# Minibinder contacts on ribosomal RNA large subunit methyltransferase H

The surface covered by the binder is a largely hydrophobic patch on the target's helices, bordered by loops and charged side chains. The target is ribosomal RNA large subunit methyltransferase H from a candidate-phylum bacterium, and the binder is a 79-residue protein that lays two helices against it. All structures and binding outcomes here come from prediction, not measurement.

Target sequence: MNINIIQIGKTKASFIRDAEHEYMKRLRPYAKINVITIKDSEKGDIKRIKEEEGRSLSAALNKLPADSIVIALDENGREFTSPQLAGYIGKKIDIGLQNITFIIGGCYGLADFVLTSAELKLSFSKLTFTHELIRPFLYEQLYRCFTLIKGKKYHY

Starting binder: QDEPEEEESIEEMDRLLEEVEARIDEFRRELASGGGSDEDRDRLRDRLESLEMLLEIFKQYFDEFERRRRRRARRRRHQ

Each mutant carries one substitution and is compared with the template, meaning the best design up to that point.

## The Ser82 site and the Phe15 side

Asparagine in place of binder Asp46 appears to compromise predicted binding. From helix 2, the aspartate rests against target Thr81 and Ser82 and hydrogen bonds to both the backbone and side chain of Ser82. The mutant cannot be placed reliably on the target, so its contacts are unknown. Asparagine has nearly the same shape but no charge, which suggests that the carboxylate matters.

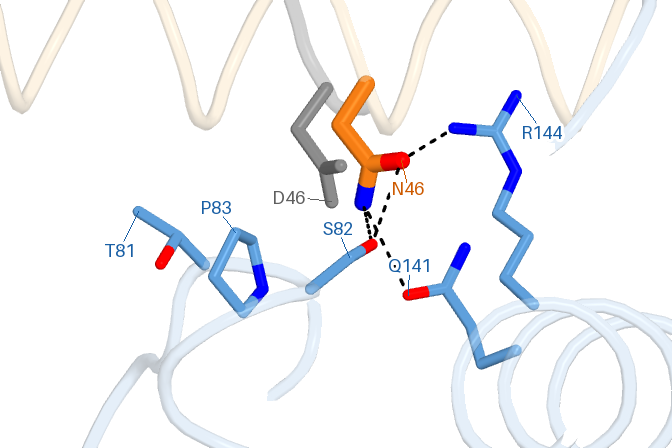
Asparagine in place of Asp46 near target Thr81, Ser82 and Arg144, with the old side chain gray, the new one orange and target residues blue. Only one of the repeated predictions is pictured each time, with dashes for its possible hydrogen bonds; some don't hold up in repeat predictions, and the text doesn't count them.

With alanine in place of binder Met13, modelled binding is likely better than the template's. The methionine, in helix 1, touches target Ser14 and Phe15; alanine touches only Phe15. Elsewhere, binder Leu16 gains contact with target Glu132, binder Glu19 hydrogen bonds to the backbone of target Thr130, and binder Arg68 forms a salt bridge with target Asp18. The smaller side chain may let the helix settle more closely. This mutant becomes the template.

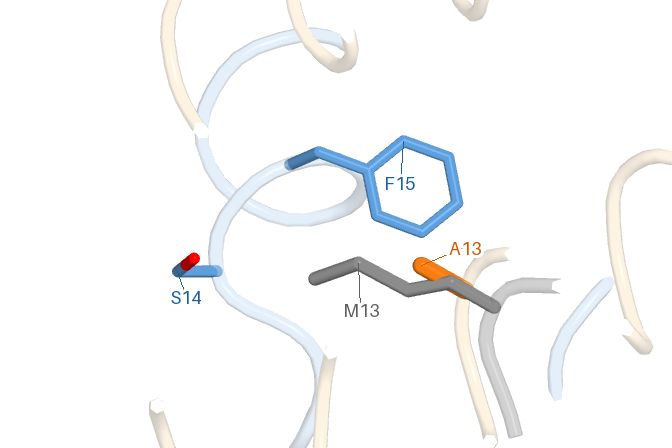
Alanine in place of Met13, beside target Ser14 and Phe15.

When lysine goes in place of binder Ala13, binding drops, according to the model. Lysine still touches target Phe15, but binder Leu16 parts from target Glu132, binder Leu17 parts from Phe15, and binder Glu19 loses a hydrogen bond to target Thr130. Both methionine and lysine fare worse than alanine, so this position probably suits a short side chain. Ala13 stays.

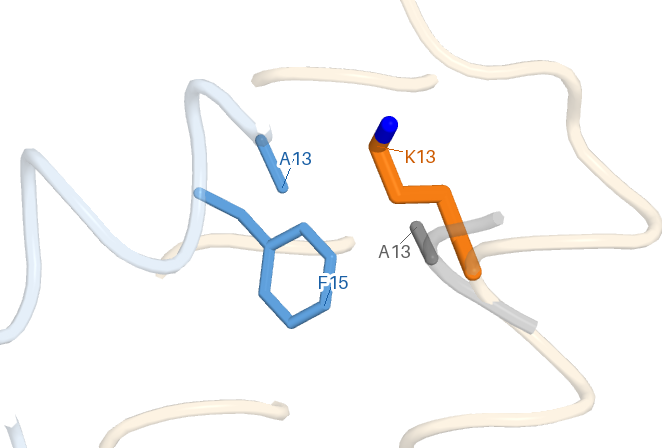
Lysine in place of binder Ala13, beside target Ala13 and Phe15.

Benchmarked against the template, the mutant with tryptophan in place of binder Phe62 ranks lower for predicted binding. The phenylalanine in helix 2 packs against target Phe15, whereas tryptophan only grazes it. Helix 1 also loses contacts with target Glu132 and Thr130. The larger ring may fit poorly enough to shift the binder.

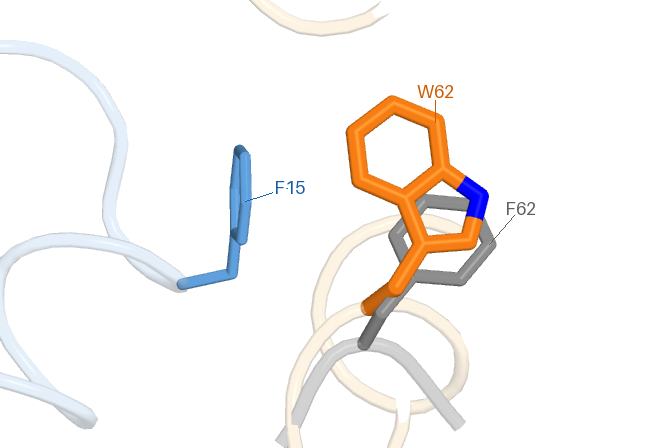
Tryptophan in place of Phe62, with target Phe15.

Predicted affinity with glycine in place of binder Gln1 is essentially unaltered. Neither residue makes a lasting target contact from the N-terminal loop, which probably explains the indifference. Binder Leu16 loses its contact with target Phe15 at no evident cost. The template keeps Gln1.

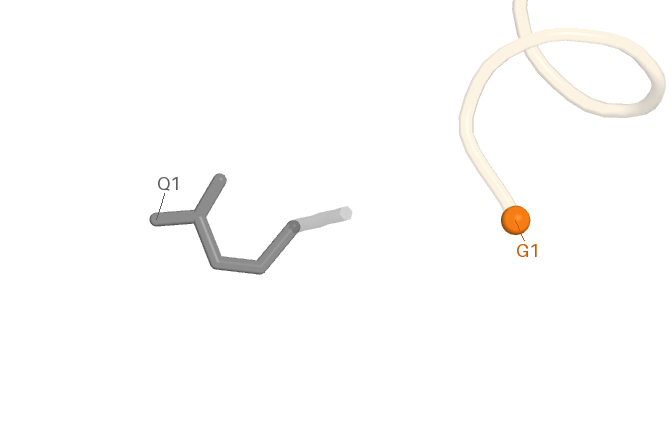
Glycine in place of Gln1, with the old binder overlaid on the new pose and no target residue near enough to draw.

## Hydrogen bonds at Ser82 and Thr130

Serine in place of binder Asp46 is predicted to yield a much looser binder. In this template, the aspartate adds a salt bridge with target Arg144 to its contacts with Thr81 and Ser82. Serine keeps only a hydrogen bond to Ser82. Binder Glu19 also loses its hydrogen bonds to target Thr130, while binder Leu16 moves from target Glu132 to Thr130. As with asparagine, removing the negative charge is a likely cause.

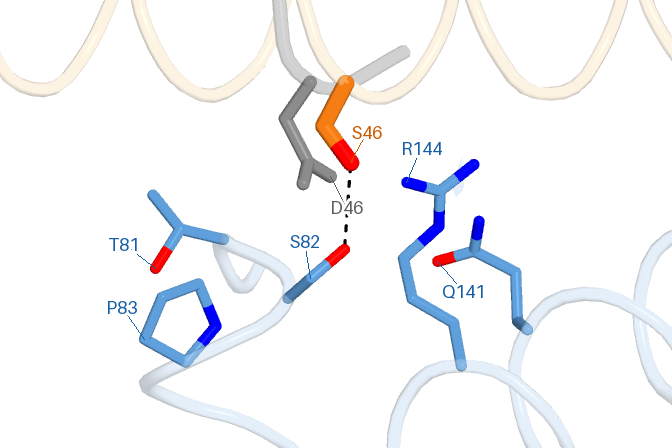
Serine in place of Asp46, among target Thr81, Ser82, Pro83, Gln141 and Arg144.

Tyrosine in place of binder Glu19 appears to weaken binding in the model. The glutamate, in helix 1, hydrogen bonds to the backbone and side chain of target Thr130 and lies against Leu133. Tyrosine keeps the Leu133 contact, reaches Phe129 and bonds to the backbone of Thr128, but lets go of Thr130. Binder Arg23 meanwhile loses its own bond to that Thr128 backbone. The ring's new contacts apparently do not repay the polar ones it displaces.

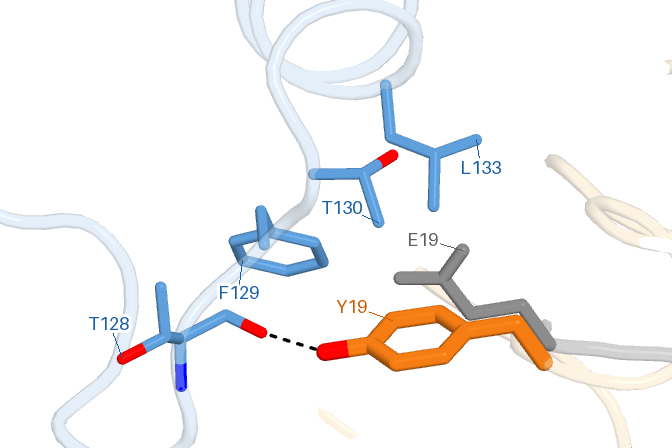
Tyrosine in place of Glu19, along target Thr128, Phe129, Thr130 and Leu133.

## Helix 2 beside Ala19 and Glu22

With tyrosine in place of binder Ile57, computed binding is likely worse than the template's. Isoleucine sits against target Ala19 and Tyr23; tyrosine keeps Ala19 but trades Tyr23 for Glu22. Binder Tyr61 gains a hydrogen bond to target Asp18, yet helix 1 loses contacts with target Phe15, Thr130 and Glu132. A compact aliphatic side chain seems to fit better against Tyr23.

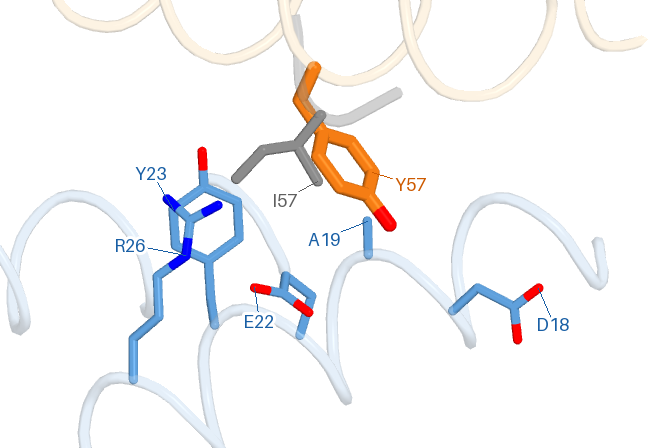
Tyrosine in place of Ile57, facing target Ala19, Glu22, Tyr23 and Arg26.

Isoleucine in place of binder Tyr61 makes predicted binding rise. Tyrosine covers target Phe15, Asp18, Ala19 and Glu22 and hydrogen bonds to Glu22; isoleucine retains all but the Glu22 contacts. Nearby, binder Ile57 now reaches target Glu22 and Arg26, and binder Gln60 hydrogen bonds to that arginine, although binder Ser50 loses bonds to target Glu140 and Arg144. Removing the ring may let this stretch of helix 2 approach the target more closely. The mutant becomes the template.

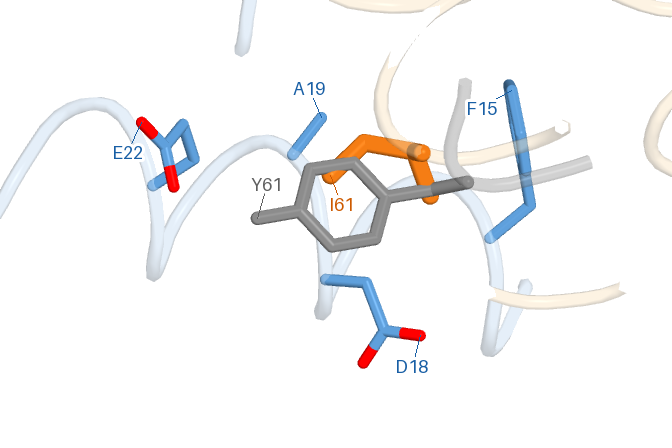
Isoleucine in place of Tyr61, over target Phe15, Asp18, Ala19 and Glu22.

## The rim at Ser14, Leu127 and Arg144

Set against the template, the mutant with valine in place of binder Ser9 ranks about equally for predicted binding. The loop serine hydrogen bonds to target Ser14, while valine, lacking a hydroxyl, merely brushes it. Target Phe15 gains binder Phe62 as a partner and loses binder Phe65. A hydrogen bond at this edge is probably worth little, since water can replace it. Ser9 is retained.

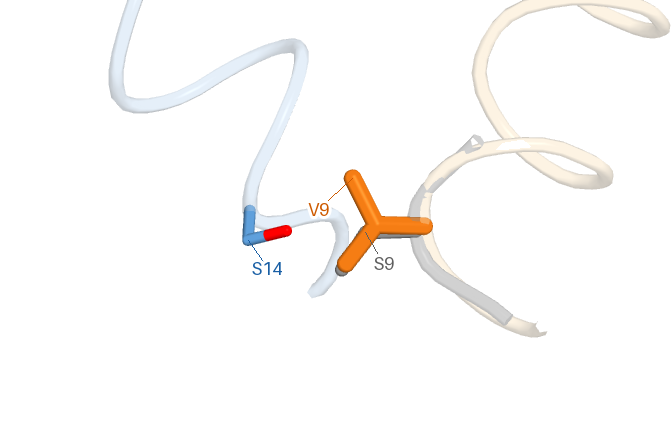
Valine in place of Ser9, next to target Ser14.

Computed affinity with tryptophan in place of binder Arg47 is about the same. From helix 2, arginine hydrogen bonds to the backbone of target Phe80, Ser123 and Phe124 and packs against Phe124 and Phe137. Tryptophan keeps the Phe80 bond and spreads across Glu79, Phe124, Lys126 and Leu127. Broader packing may offset the missing hydrogen bonds. The template keeps the arginine.

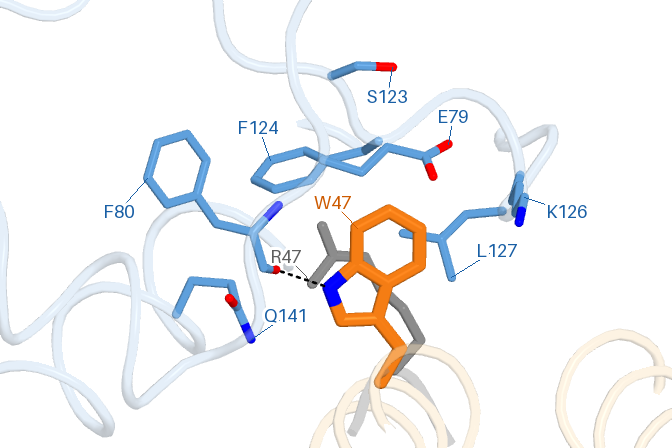
Tryptophan in place of Arg47, among target Glu79, Phe80, Ser123, Phe124, Lys126 and Leu127.

Alanine in place of binder Glu49 is expected to yield a binder equivalent to the template. The glutamate in helix 2 forms a salt bridge with target Arg144, which alanine hardly reaches. Binder Asp46 also pairs with this arginine in the template, so the bridge from Glu49 may be redundant. The substitution is not carried forward.

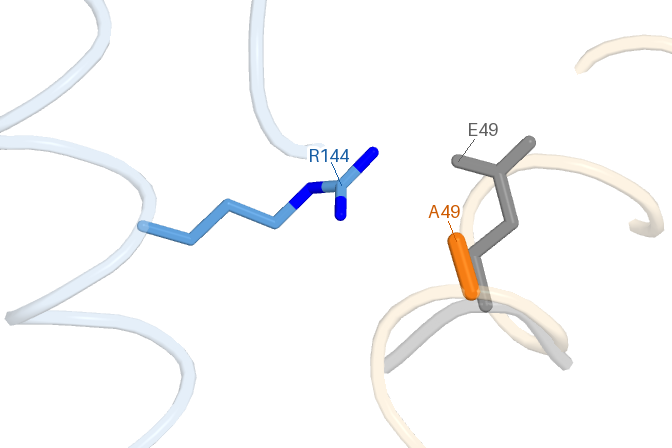
Alanine in place of Glu49, opposite target Arg144.

Arginine in place of binder Glu26 appears neutral for predicted binding. Both side chains only skim target Leu127 from helix 1. With so little contact, reversing the charge presumably has little to act on, and Glu26 stays.

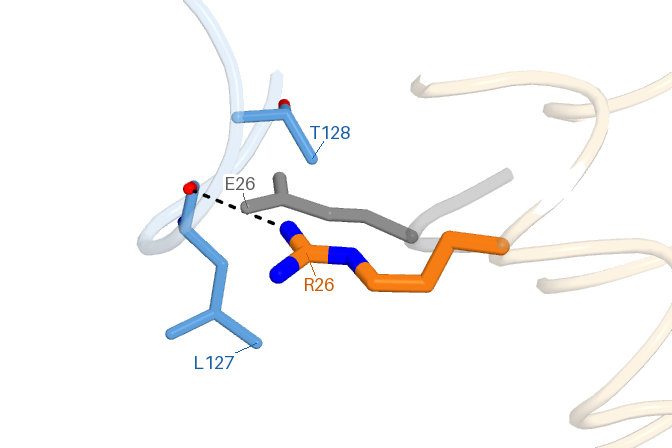
Arginine in place of binder Glu26, near target Leu127 and Thr128.

## The central patch and its flanks

With serine in place of binder Phe58, modelled binding is likely far worse than the template's. The ring projects from helix 2 into a hydrophobic cluster of target Phe15, Ile16, Ala19, Leu133 and Pro136. Serine reaches only Phe15. Binder Ile57, Gln60 and Phe65 also lose contacts, with target Glu22, Arg26 and Phe15 respectively. A small polar residue probably leaves the cluster unfilled and deprives the helix of an anchor.

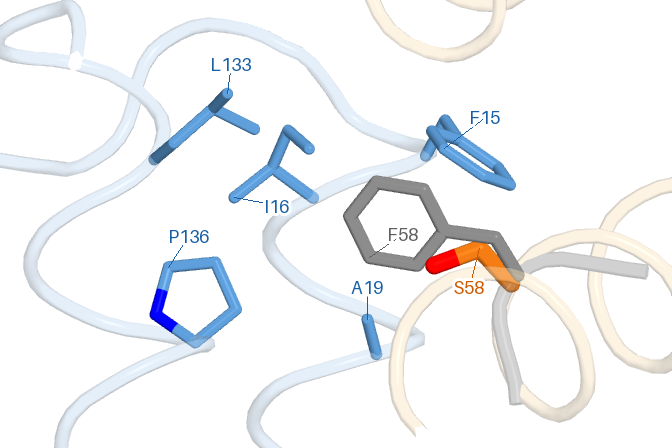
Serine in place of Phe58, surrounded by target Phe15, Ile16, Ala19, Leu133 and Pro136.

When glutamate goes in place of binder Arg43, binding holds steady in the model. The arginine in helix 2 pairs with target Glu79 and touches Thr81. Glutamate keeps the Thr81 contact and, despite lying near the like charge of Glu79, finds a salt bridge with target Lys126. Binder Arg47 takes over the pairing with Glu79 and leaves target Phe124. This edge offers partners of both signs, which may explain why either charge serves. Arg43 stays.

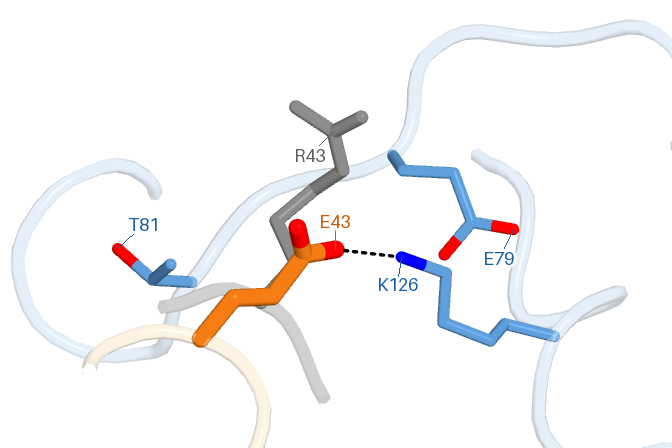
Glutamate in place of Arg43, with target Glu79, Thr81 and Lys126.

Compared with the template, the mutant with isoleucine in place of binder Leu16 ranks about level for predicted binding. Both residues pack from helix 1 against target Phe15 and Ile16, though only leucine reaches Glu132. Binder Leu17 gains contact with Phe15, and binder Gln60 loses its bond to target Arg26. Preserving the hydrophobic contacts seems to be enough. Leucine is retained.

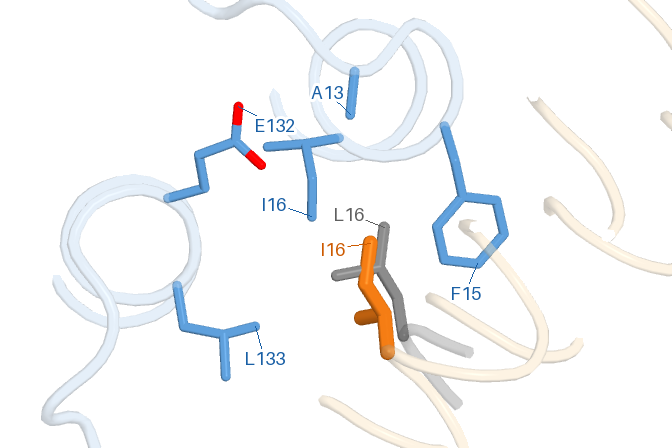
Isoleucine in place of binder Leu16, near target Phe15, Ile16, Glu132 and Leu133.

Predicted affinity with serine in place of binder Asp46, now on the template carrying Ile61, is compromised. This time serine keeps the contact with target Thr81 and both hydrogen bonds to Ser82, but it cannot form the salt bridge with Arg144. The penalty is smaller than on the earlier template, perhaps because more contacts survive. That a penalty remains again points to the charge, which every replacement tried here lacks.

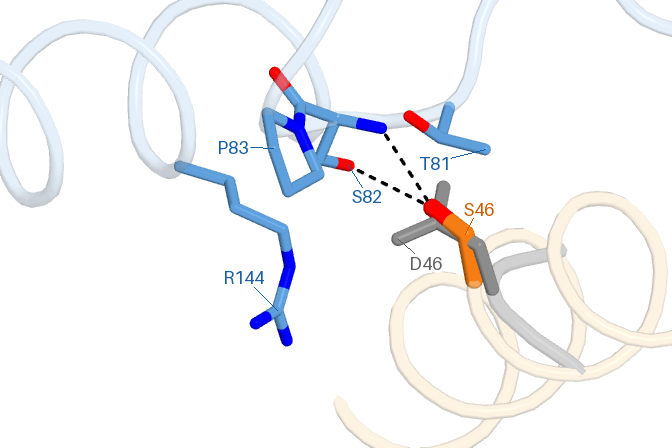
Serine in place of Asp46, beside target Thr81, Ser82, Pro83 and Arg144.

Glutamine in place of binder Phe65 is predicted to yield a tighter binder. The phenylalanine in helix 2 lies against target Phe15 and Asp18. Glutamine keeps the Phe15 contact and hydrogen bonds to Asp18, an amide plausibly being a better neighbour for a carboxylate than a nonpolar ring. The binder's N-terminal loop also engages target Arg17, through a salt bridge from Glu5 and a backbone hydrogen bond from Glu6, which may contribute. This mutant becomes the template.

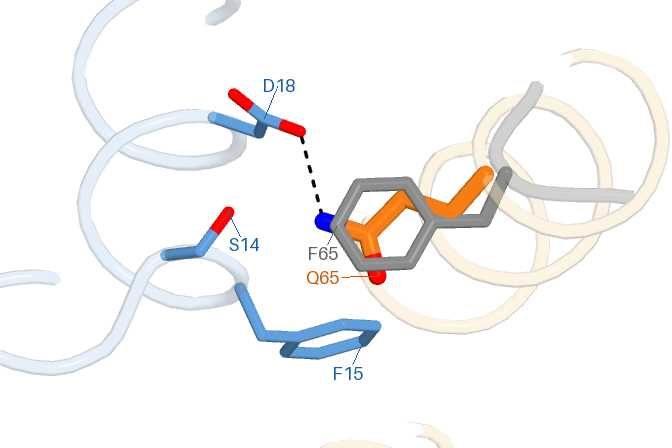
Glutamine in place of Phe65, near target Ser14, Phe15 and Asp18.

## The whole interface

The best design overall carries alanine in place of Met13, isoleucine in place of Tyr61 and glutamine in place of Phe65. Its predicted binding is far better than that of the starting binder, and its interface is modelled with confidence.

Final binder: QDEPEEEESIEEADRLLEEVEARIDEFRRELASGGGSDEDRDRLRDRLESLEMLLEIFKQIFDEQERRRRRRARRRRHQ

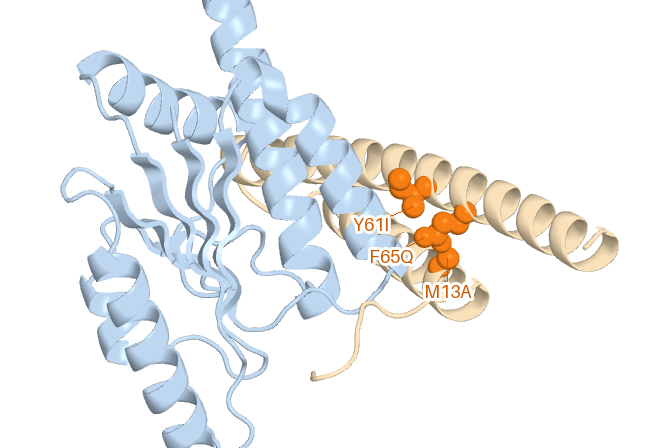
The final complex, with the target pale blue, the binder pale orange and the side chains that differ from the start as orange spheres.

The predictions favor a binder with two anchors: a large hydrophobic side chain, here Phe58, in the cluster formed by target Phe15, Ile16, Ala19, Leu133 and Pro136, and a carboxylate, here Asp46, that reaches target Ser82 and Arg144. Around these they favor a small residue at binder position 13, aliphatic residues at 16, 57 and 61, phenylalanine at 62, glutamate at 19 beside target Thr130, and a hydrogen bond donor at 65 facing target Asp18. Binder positions 1, 9, 26, 43, 47 and 49 each tolerate the one replacement tried.

The changes to avoid, by the same predictions, are a small polar residue at binder position 58, loss of the charge at 46, long side chains at 13, tyrosine at 19, 57 or 61, and tryptophan at 62.